# Designing a nanobody against cellular retinol-binding protein type II

The site considered here on cellular retinol-binding protein type II mixes oily side chains with charged ones, mostly on helices and loops. A binder has to cover the nonpolar surface without crowding it, and without stripping water from charges that it cannot pair.

Target sequence: MPADFNGTWEMLSNDNFEDVMKALDIDFATRKIAVHLKQTKVIVQNGDKFETKTLSTFRNYEVNFVIGEEFDEQTKGLDNRTVKTLVKWDGDKLVCVQKGEKENRGWKQWIEGDLLHLEIHCQDKVCHQVFKKKN

Starting nanobody sequence: QVQLQESGGGLVQAGGSLRLSCAASGSIDRLVMIGWYRQAPGKEREQVAGITFGDITAYADSVKGRFTISRDNDTVYLQMNSLKPEDTAVYYCAALRKEDFFKPNGFSYWGQGTQVTVSS

Folding the sequences together gives this model.
């Protein structure tokens, strides 16, 4: 059975977020403040179709995708780039490649119990975020 | 329209102190942060410090412990202590809007700059 990402997920931890932001050329003052922001993910999953929102105090980010279908993603309100994004299943994990200016950019997302895990990577930097399902 | 006016630069001997001011005026209700940048001759402009309107502060490692950023209403101060010759630069005040918070180089309003020269 495919993993079920549906729900509202509230951030519990955000390890090494500053290093990934540095790899994306985010200014240091912004990085130092952003590591304190709490994020909420809202995911609607219907088969291979995903509608996702990431919510925080200063900005919201939406990205919608279909597994296996490459698309142009504009990262407005993040690092403001255009990347070619492809999301695939790897077992019960989602694996995303974001091709563009920055090498080795992408993410992995999976479920463990009532925890959603998100690894974000760019170049040689990896950030690990953990979210808990809201009820 | 946001206007930023810097003041307080000058010539000082190593070990001395200076206090920079940045007065913000105009349509400032959308600003989230005011920061200080500096540019030495032949070098790229670098961030020195930043402060939010909720008084969260951040500093570059090169100035941490020596510089203090603070805010009184719409005026931001940079207290620079224990100055070194390598602190010599033009110092710029810059402002960041909420919409640009995560953008690389998202600071879109800039002052004219104020020269700080630290002699040995």
């Amino acid at each position: 059975m495919p993993a079920d990402f549906n729900g509202t997920w509230e951030m519990l931890s955000n390890d090494n977020f500053e290093d990934v932001m540095k790899a994306l050329d985010i200014d240091f003052a912004t990085r130092k403040i952003a590591v304190h922001l709490k994020q909420t993910k809202v995911i609607v999953q219907n088969g291979d179709k995903f509608e996702t929102k990431t919510l925080s105090t200063f900005r919201n980010y939406e990205v919608n995708f279909v597994i296996g279908e490459e698309f142009d993603e504009q990262t407005k309100g993040l690092d403001n780039r255009t990347v070619k994004t492809l999301v695939k299943w790897d077992g019960d994990k989602l694996v995303c490649v974001q091709k563009g200016e920055k090498e080795n950019r992408g993410w992995k997302q999976w479920i463990e119990g009532d925890l959603l895990h998100l690894e974000i990577h760019c170049q040689d930097k990896v950030c690990h975020q953990v979210f808990k399902k809201k009820n | 329209q946001v206007q930023l006016q810097e003041s307080g630069g000058g010539l000082v001997q190593a070990g001395g102190s200076l206090r920079l001011s940045c007065a913000a005026s105009g349509s400032i209700d959308r600003l989230v942060m005011i920061g200080w940048y500096r540019q030495a001759p032949g070098k790229e402009r670098e961030q020195v410090a930043g402060i939010t309107f909720g008084d969260i502060t951040a500093y570059a490692d090169s100035v941490k412990g020596r510089f203090t950023i603070s805010r009184d209403n719409d005026t931001v101060y940079l207290q620079m202590n224990s100055l070194k010759p390598e602190d010599t630069a033009v110092y710029y005040c810059a402002a960041l809007r909420k919409e640009d918070f995560f953008k690389p180089n998202g600071f879109s309003y800039w002052g004219q700059g104020t020269q700080v020269t630290v002699s040995s």

Residues are numbered sequentially along each chain, not by an antibody scheme. Every structure and outcome below is a computational prediction, untested by experiment. Each step makes one or two substitutions in the template, meaning the best binder so far, and is judged against it.

Step 1. With alanine in place of Phe101, predicted binding is weaker. This phenylalanine sits in the binder's CDR3 loop, where it lies against target Thr30, Ala34, Leu37 and Phe58 and makes a backbone hydrogen bond to Thr30. The variant has no reliably modelled position on the target, but a methyl group presumably cannot fill the space left by the ring. Phe101 stays.

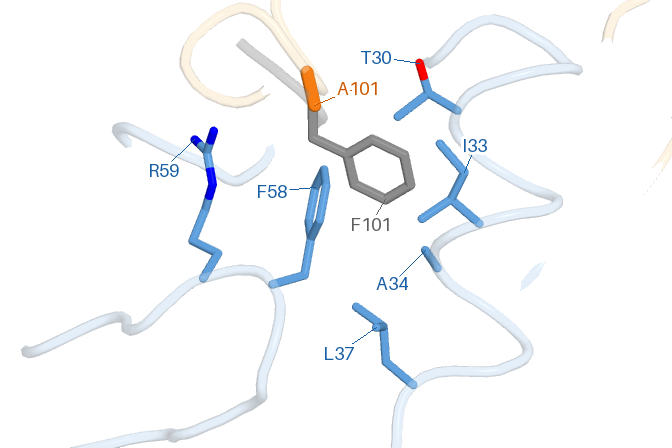
Alanine (orange) in place of Phe101 (gray), with target residues in blue, including Thr30, Ala34, Leu37 and Phe58. Only one of the repeated predictions is pictured each time, with dashes for its possible hydrogen bonds; some don't hold up in repeat predictions, and the text doesn't count them.

Step 2. Alanine in place of Val32 makes predicted binding much stronger. This CDR1 residue touches target Phe58 both before and after, so the contacts alone do not explain the gain. One possibility is that branched valine crowds the ring, while alanine lets the surfaces settle together. The variant becomes the template.

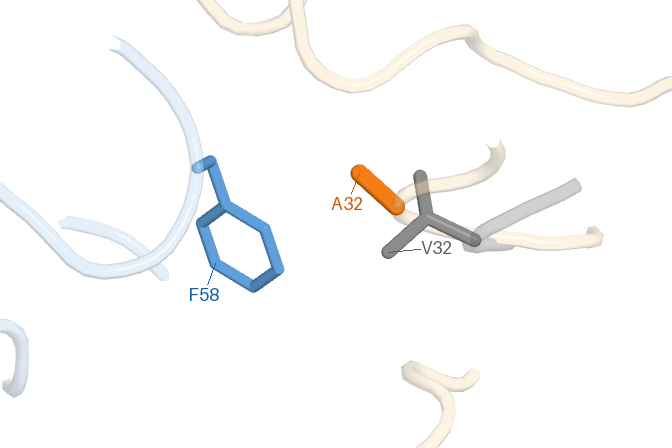
Alanine in place of Val32, beside target Phe58.

Step 3. Tryptophan in place of Ala32 gives much weaker predicted binding. Alanine rests against target Phe58, whereas the tryptophan variant cannot be placed with confidence. Since alanine outperforms both valine and tryptophan, the likely reading is that there is little room here. Ala32 is kept.

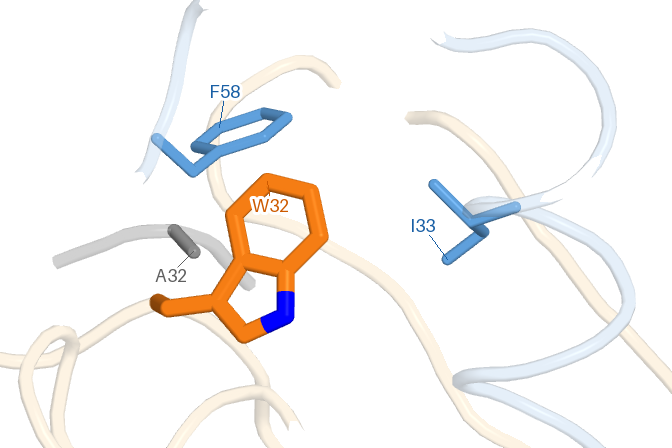
Tryptophan in place of Ala32, near target Ile33 and Phe58.

Step 4. With methionine in place of Phe101 and serine in place of Pro104, predicted binding is much weaker. In the template, Phe101 meets target Thr30, Ile33, Ala34, Leu37 and Phe58, while Pro104 lies against target Asp25, Ile26 and Asp79. The new arrangement is uncertain. CDR3 loses both an aromatic ring and a backbone restraint, and this step cannot separate their effects. Neither substitution is kept.

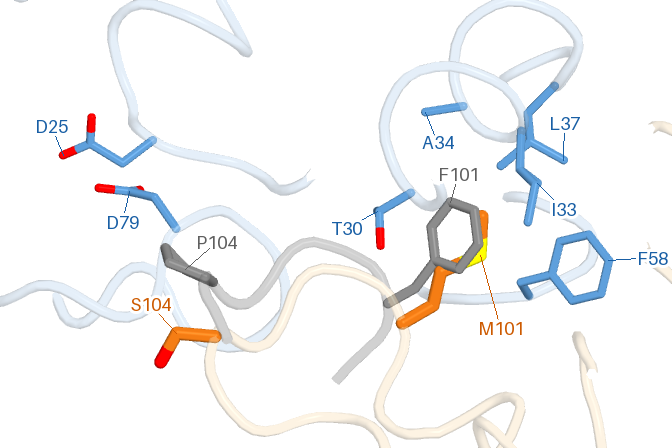
Methionine in place of Phe101 and serine in place of Pro104, with target residues including Asp25, Thr30, Phe58 and Asp79.

Step 5. Asparagine in place of Phe102 greatly weakens predicted binding. This second CDR3 ring sits among target Phe17, Met21, Ala34 and Leu78, all nonpolar. No dependable complex emerges for the variant, but a small amide would probably fill that space poorly and find little to replace its hydrogen bonds with water. The template is unchanged.

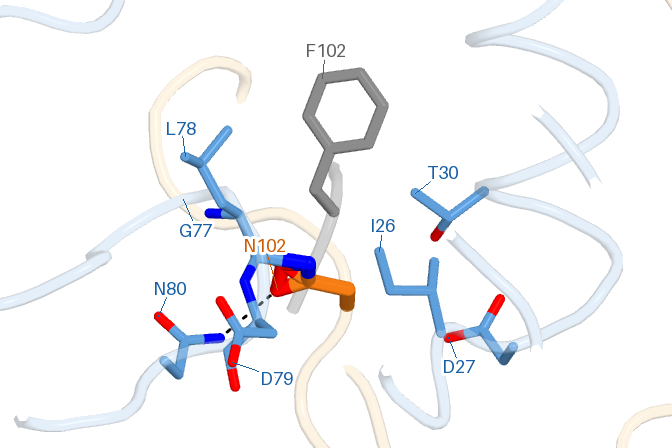
Asparagine in place of Phe102, with target residues including Ile26, Thr30, Leu78 and Asp79.

Step 6. Serine in place of Glu99, together with isoleucine in place of Phe101, leaves predicted binding weaker. In CDR3, Glu99 rests on target Arg59, whereas serine only grazes that area. Isoleucine keeps target Thr30 and Phe58 but loses Ile33, Ala34, Leu37 and the backbone hydrogen bond. Elsewhere, binder Tyr37 gains a hydrogen bond to target Asp27, and binder Phe102 reaches target Leu37. These gains apparently fail to compensate, though either substitution could be responsible. Both are dropped.

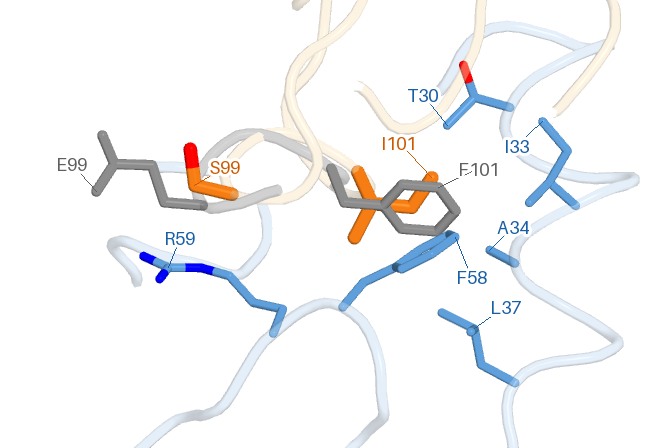
Serine in place of Glu99 and isoleucine in place of Phe101, with target residues including Thr30, Leu37, Phe58 and Arg59.

Step 7. With aspartate in place of Phe101, predicted binding is far weaker. The variant's contacts cannot be trusted, but the ring it replaces lies in largely nonpolar surroundings. Burying a carboxylate there would be expected to carry a heavy desolvation cost. Phe101 remains.

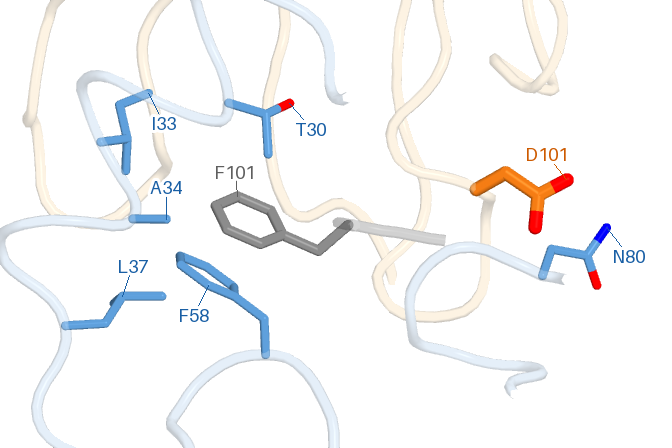
Aspartate in place of Phe101, laid onto the template's pose, with target residues including Thr30, Ile33, Leu37 and Phe58.

Step 8. Methionine in place of Phe101, now alone, makes predicted binding much weaker. It still touches target Thr30, Ile33 and Phe58, but loses Ala34, Leu37 and the backbone hydrogen bond. Hydrophobicity thus seems insufficient without the ring's broad, rigid face. This substitution could account for step 4 by itself, which leaves the role of binder Pro104 open. The template stands.

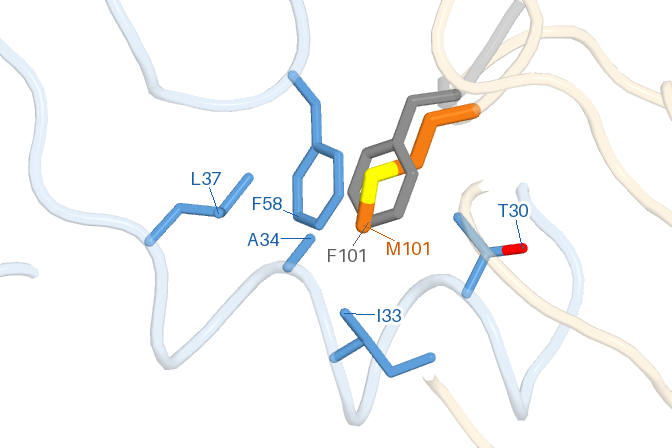
Methionine in place of Phe101, among target Thr30, Ile33, Ala34, Leu37 and Phe58.

Step 9. Arginine in place of Phe101 and aspartate in place of Asn105 together give much weaker predicted binding. No trustworthy placement results. Arginine may bring charge into the ring's nonpolar seat, and because Asn105 in CDR3 brushes target Asp27, aspartate there may be repelled. The two effects cannot be told apart, and neither substitution is retained.

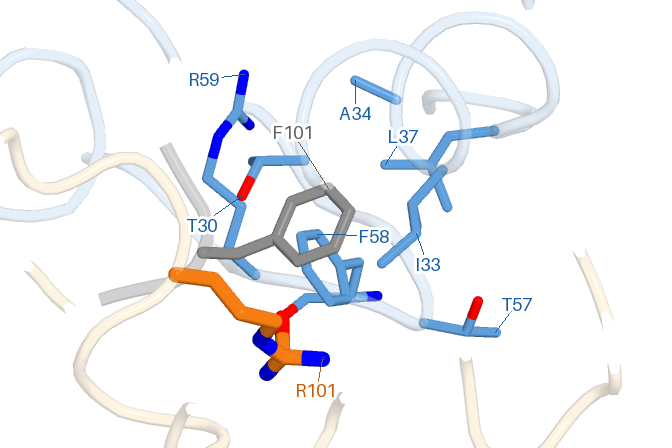
Arginine in place of Phe101, with target residues including Ile33, Leu37, Phe58 and Arg59.

Step 10. With serine in place of Thr52 and tyrosine in place of Phe102, predicted binding is stronger. In CDR2, serine keeps threonine's contacts with target Ile33 and Phe58. Tyrosine retains target Met21, Ala34 and Leu78, and trades Phe17 for Ile26. Binder Met33 also gains target Thr30, and binder Ile56 gains target His36. A smaller residue at 52, a hydroxyl-bearing ring at 102, or both may improve the fit. The pair enters the template.

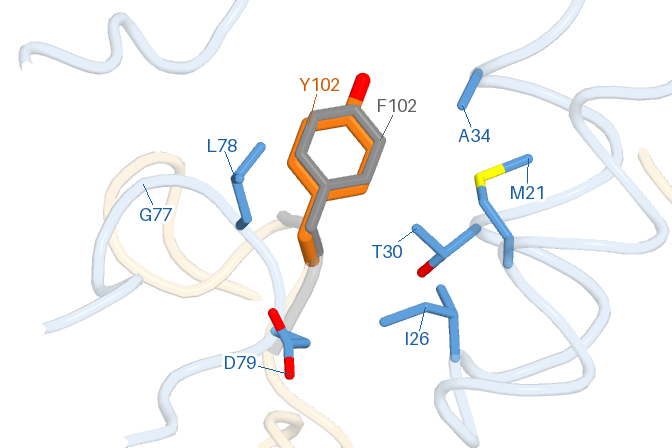
Tyrosine in place of Phe102, with target residues including Met21, Ile26, Ala34 and Leu78.

Step 11. Serine in place of Tyr59 leaves predicted binding about the same. Either side chain at this CDR2 position only skims target Phe28, which suggests that even a large ring contributes little when it is hardly engaged. Tyr59 stays.

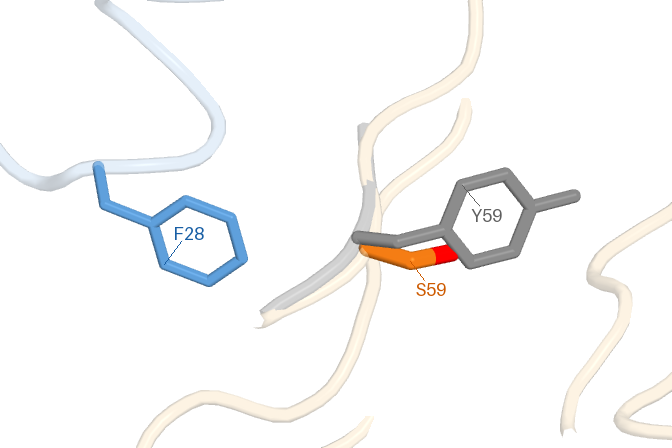
Serine in place of Tyr59, near target Phe28.

Step 12. Lysine in place of Leu96 strengthens predicted binding. Leucine at this CDR3 position scarcely reaches target Thr30. Lysine forms a hydrogen bond to it and a salt bridge to target Asp27, so the gain plausibly comes from giving these polar groups a partner. Binder Gln47 also gains a hydrogen bond and packing with Asp27, and binder Tyr102 reaches target Phe17, although binder Phe101 loses its backbone hydrogen bond. Lys96 joins the template.

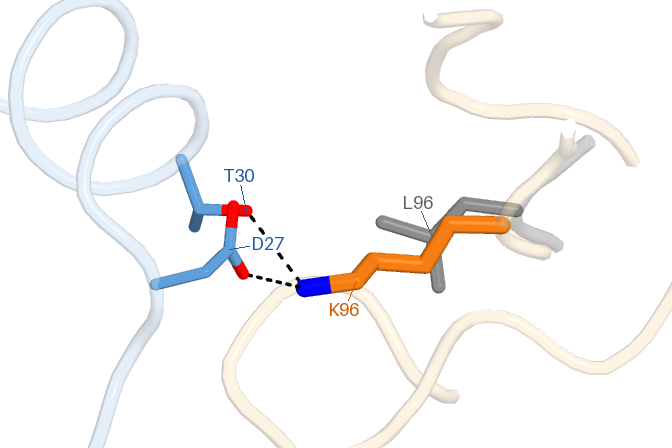
Lysine in place of Leu96, with target Asp27 and Thr30.

Step 13. With isoleucine in place of Phe101, predicted binding is weaker. As in step 6, it touches target Thr30 and Phe58 but misses Ile33, Ala34 and Leu37. Binder Ser52 also loses target Phe58. The shorter, branched side chain seems unable to span the patch, and phenylalanine is retained.

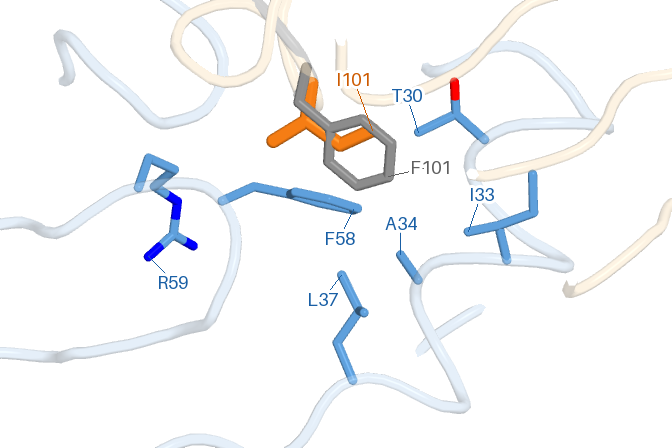
Isoleucine in place of Phe101, with target residues including Thr30, Ile33, Leu37 and Phe58.

Step 14. Leucine in place of Glu99 makes little difference to predicted binding. Both lie against target Arg59. Glutamate beside arginine might look like an important charge pair, but the result suggests that the charge offers no net advantage here. The template keeps Glu99.

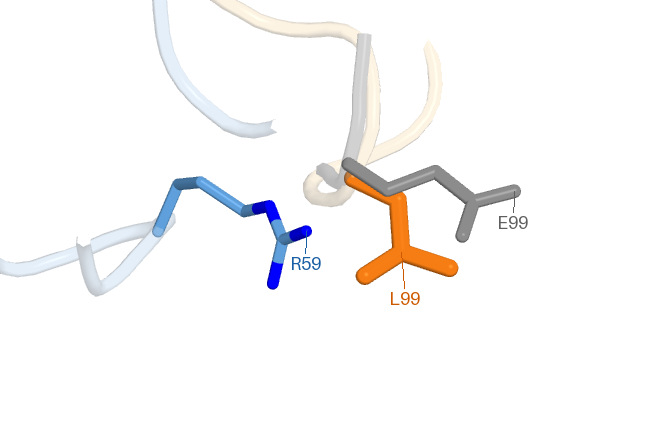
Leucine in place of Glu99, beside target Arg59.

Step 15. Isoleucine in place of both Ser52 and Phe101 makes predicted binding much weaker. Binder position 52 still meets target Ile33 and Phe58, while 101 again reaches only Thr30 and Phe58. Binder Met33 loses target Ile33, and binder Tyr102 loses target Phe17 and Ile26, although binder Pro104 picks up Ile26. The drop exceeds that of step 13, on the same template, suggesting that bulk at 52 adds a penalty in this pairing. Both are discarded.

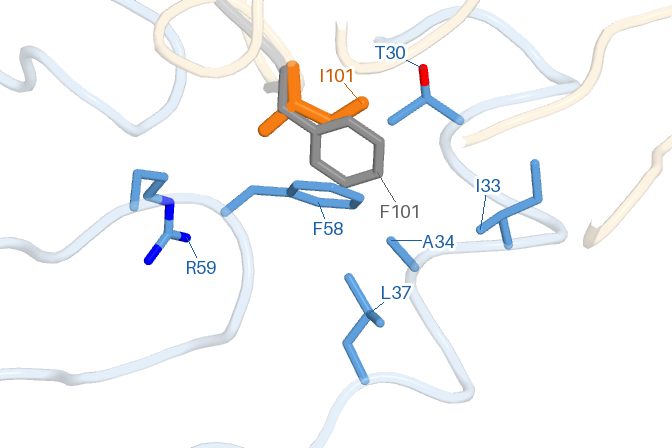
Isoleucine in place of Phe101, with target residues including Thr30, Ala34, Leu37 and Phe58.

Step 16. With phenylalanine in place of Glu99, predicted binding is essentially unchanged. The ring rests on target Arg59, as glutamate does. Acidic, aliphatic and aromatic side chains fare alike, so this position appears tolerant. Glu99 remains.

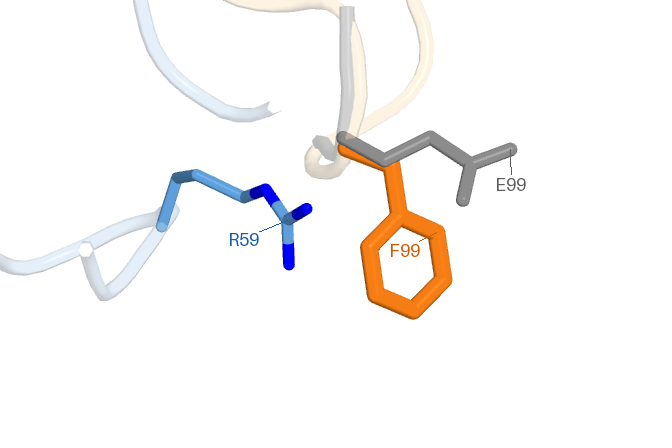
Phenylalanine in place of Glu99, beside target Arg59.

Step 17. Valine in place of Phe101 and asparagine in place of Tyr102 leave predicted binding far weaker. Valine makes a backbone hydrogen bond to target Thr30 but packs only against Phe58. Asparagine touches target Ile26, Leu78 and Asp79 and hydrogen-bonds to the Leu78 backbone, while losing Phe17, Met21 and Ala34. Binder Met33 and Lys98 lose contacts too. The new hydrogen bonds apparently cannot repay the lost packing, though each substitution's share is unknown. Neither is kept.

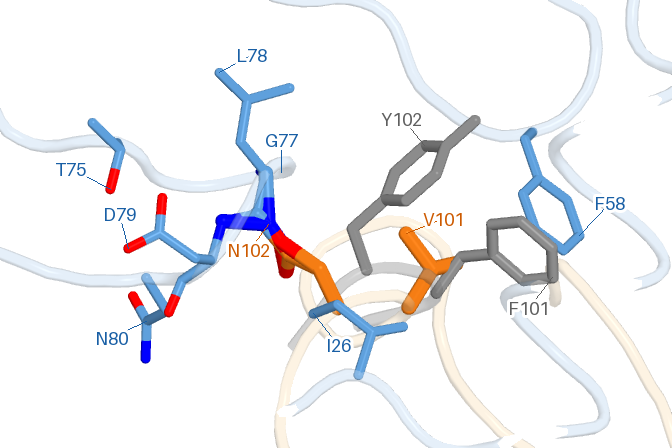
Valine in place of Phe101 and asparagine in place of Tyr102, with target residues including Ile26, Phe58, Leu78 and Asp79.

Step 18. Phenylalanine in place of Ile56 leaves predicted binding about level. This CDR2 residue keeps target Ile33 and His36 and adds Leu37, a reminder that an extra contact need not bring a gain. Ile56 stays.

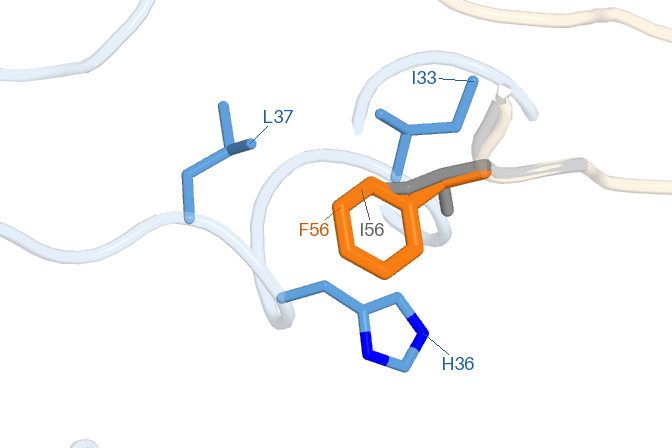
Phenylalanine in place of Ile56, with target Ile33, His36 and Leu37.

The best design is the template from step 12, whose predicted binding is much stronger than that of the start and whose interface is confidently modelled. It has alanine in place of Val32, serine in place of Thr52, lysine in place of Leu96 and tyrosine in place of Phe102.

Final nanobody sequence: QVQLQESGGGLVQAGGSLRLSCAASGSIDRLAMIGWYRQAPGKEREQVAGISFGDITAYADSVKGRFTISRDNDTVYLQMNSLKPEDTAVYYCAAKRKEDFYKPNGFSYWGQGTQVTVSS

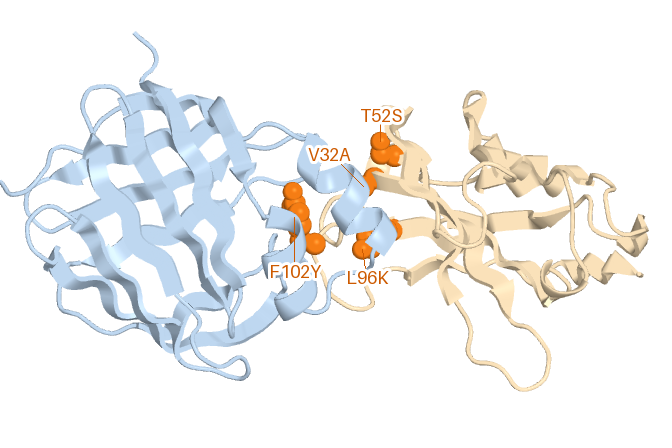
The final complex, with the target pale blue, the binder pale orange and the side chains that differ from the start as orange spheres.

Against this target, the predictions favor neighbouring aromatic rings in CDR3. Binder position 101 does best with phenylalanine, which spans from the target helix at Thr30, Ile33 and Ala34 to Leu37 and Phe58. Position 102 suits tyrosine or phenylalanine, set among target Phe17, Met21 and Leu78.

Around this core, they favor a small residue at binder position 32, beside target Phe58, and lysine at 96 to pair with target Asp27 and Thr30. Serine suits binder position 52, though its benefit is never separated from that of Tyr102. Binder positions 56, 59 and 99 tolerate the single substitutions tried.

The predictions argue against small, aliphatic or charged replacements at 101, a small polar residue at 102, and bulk at 32 and probably at 52.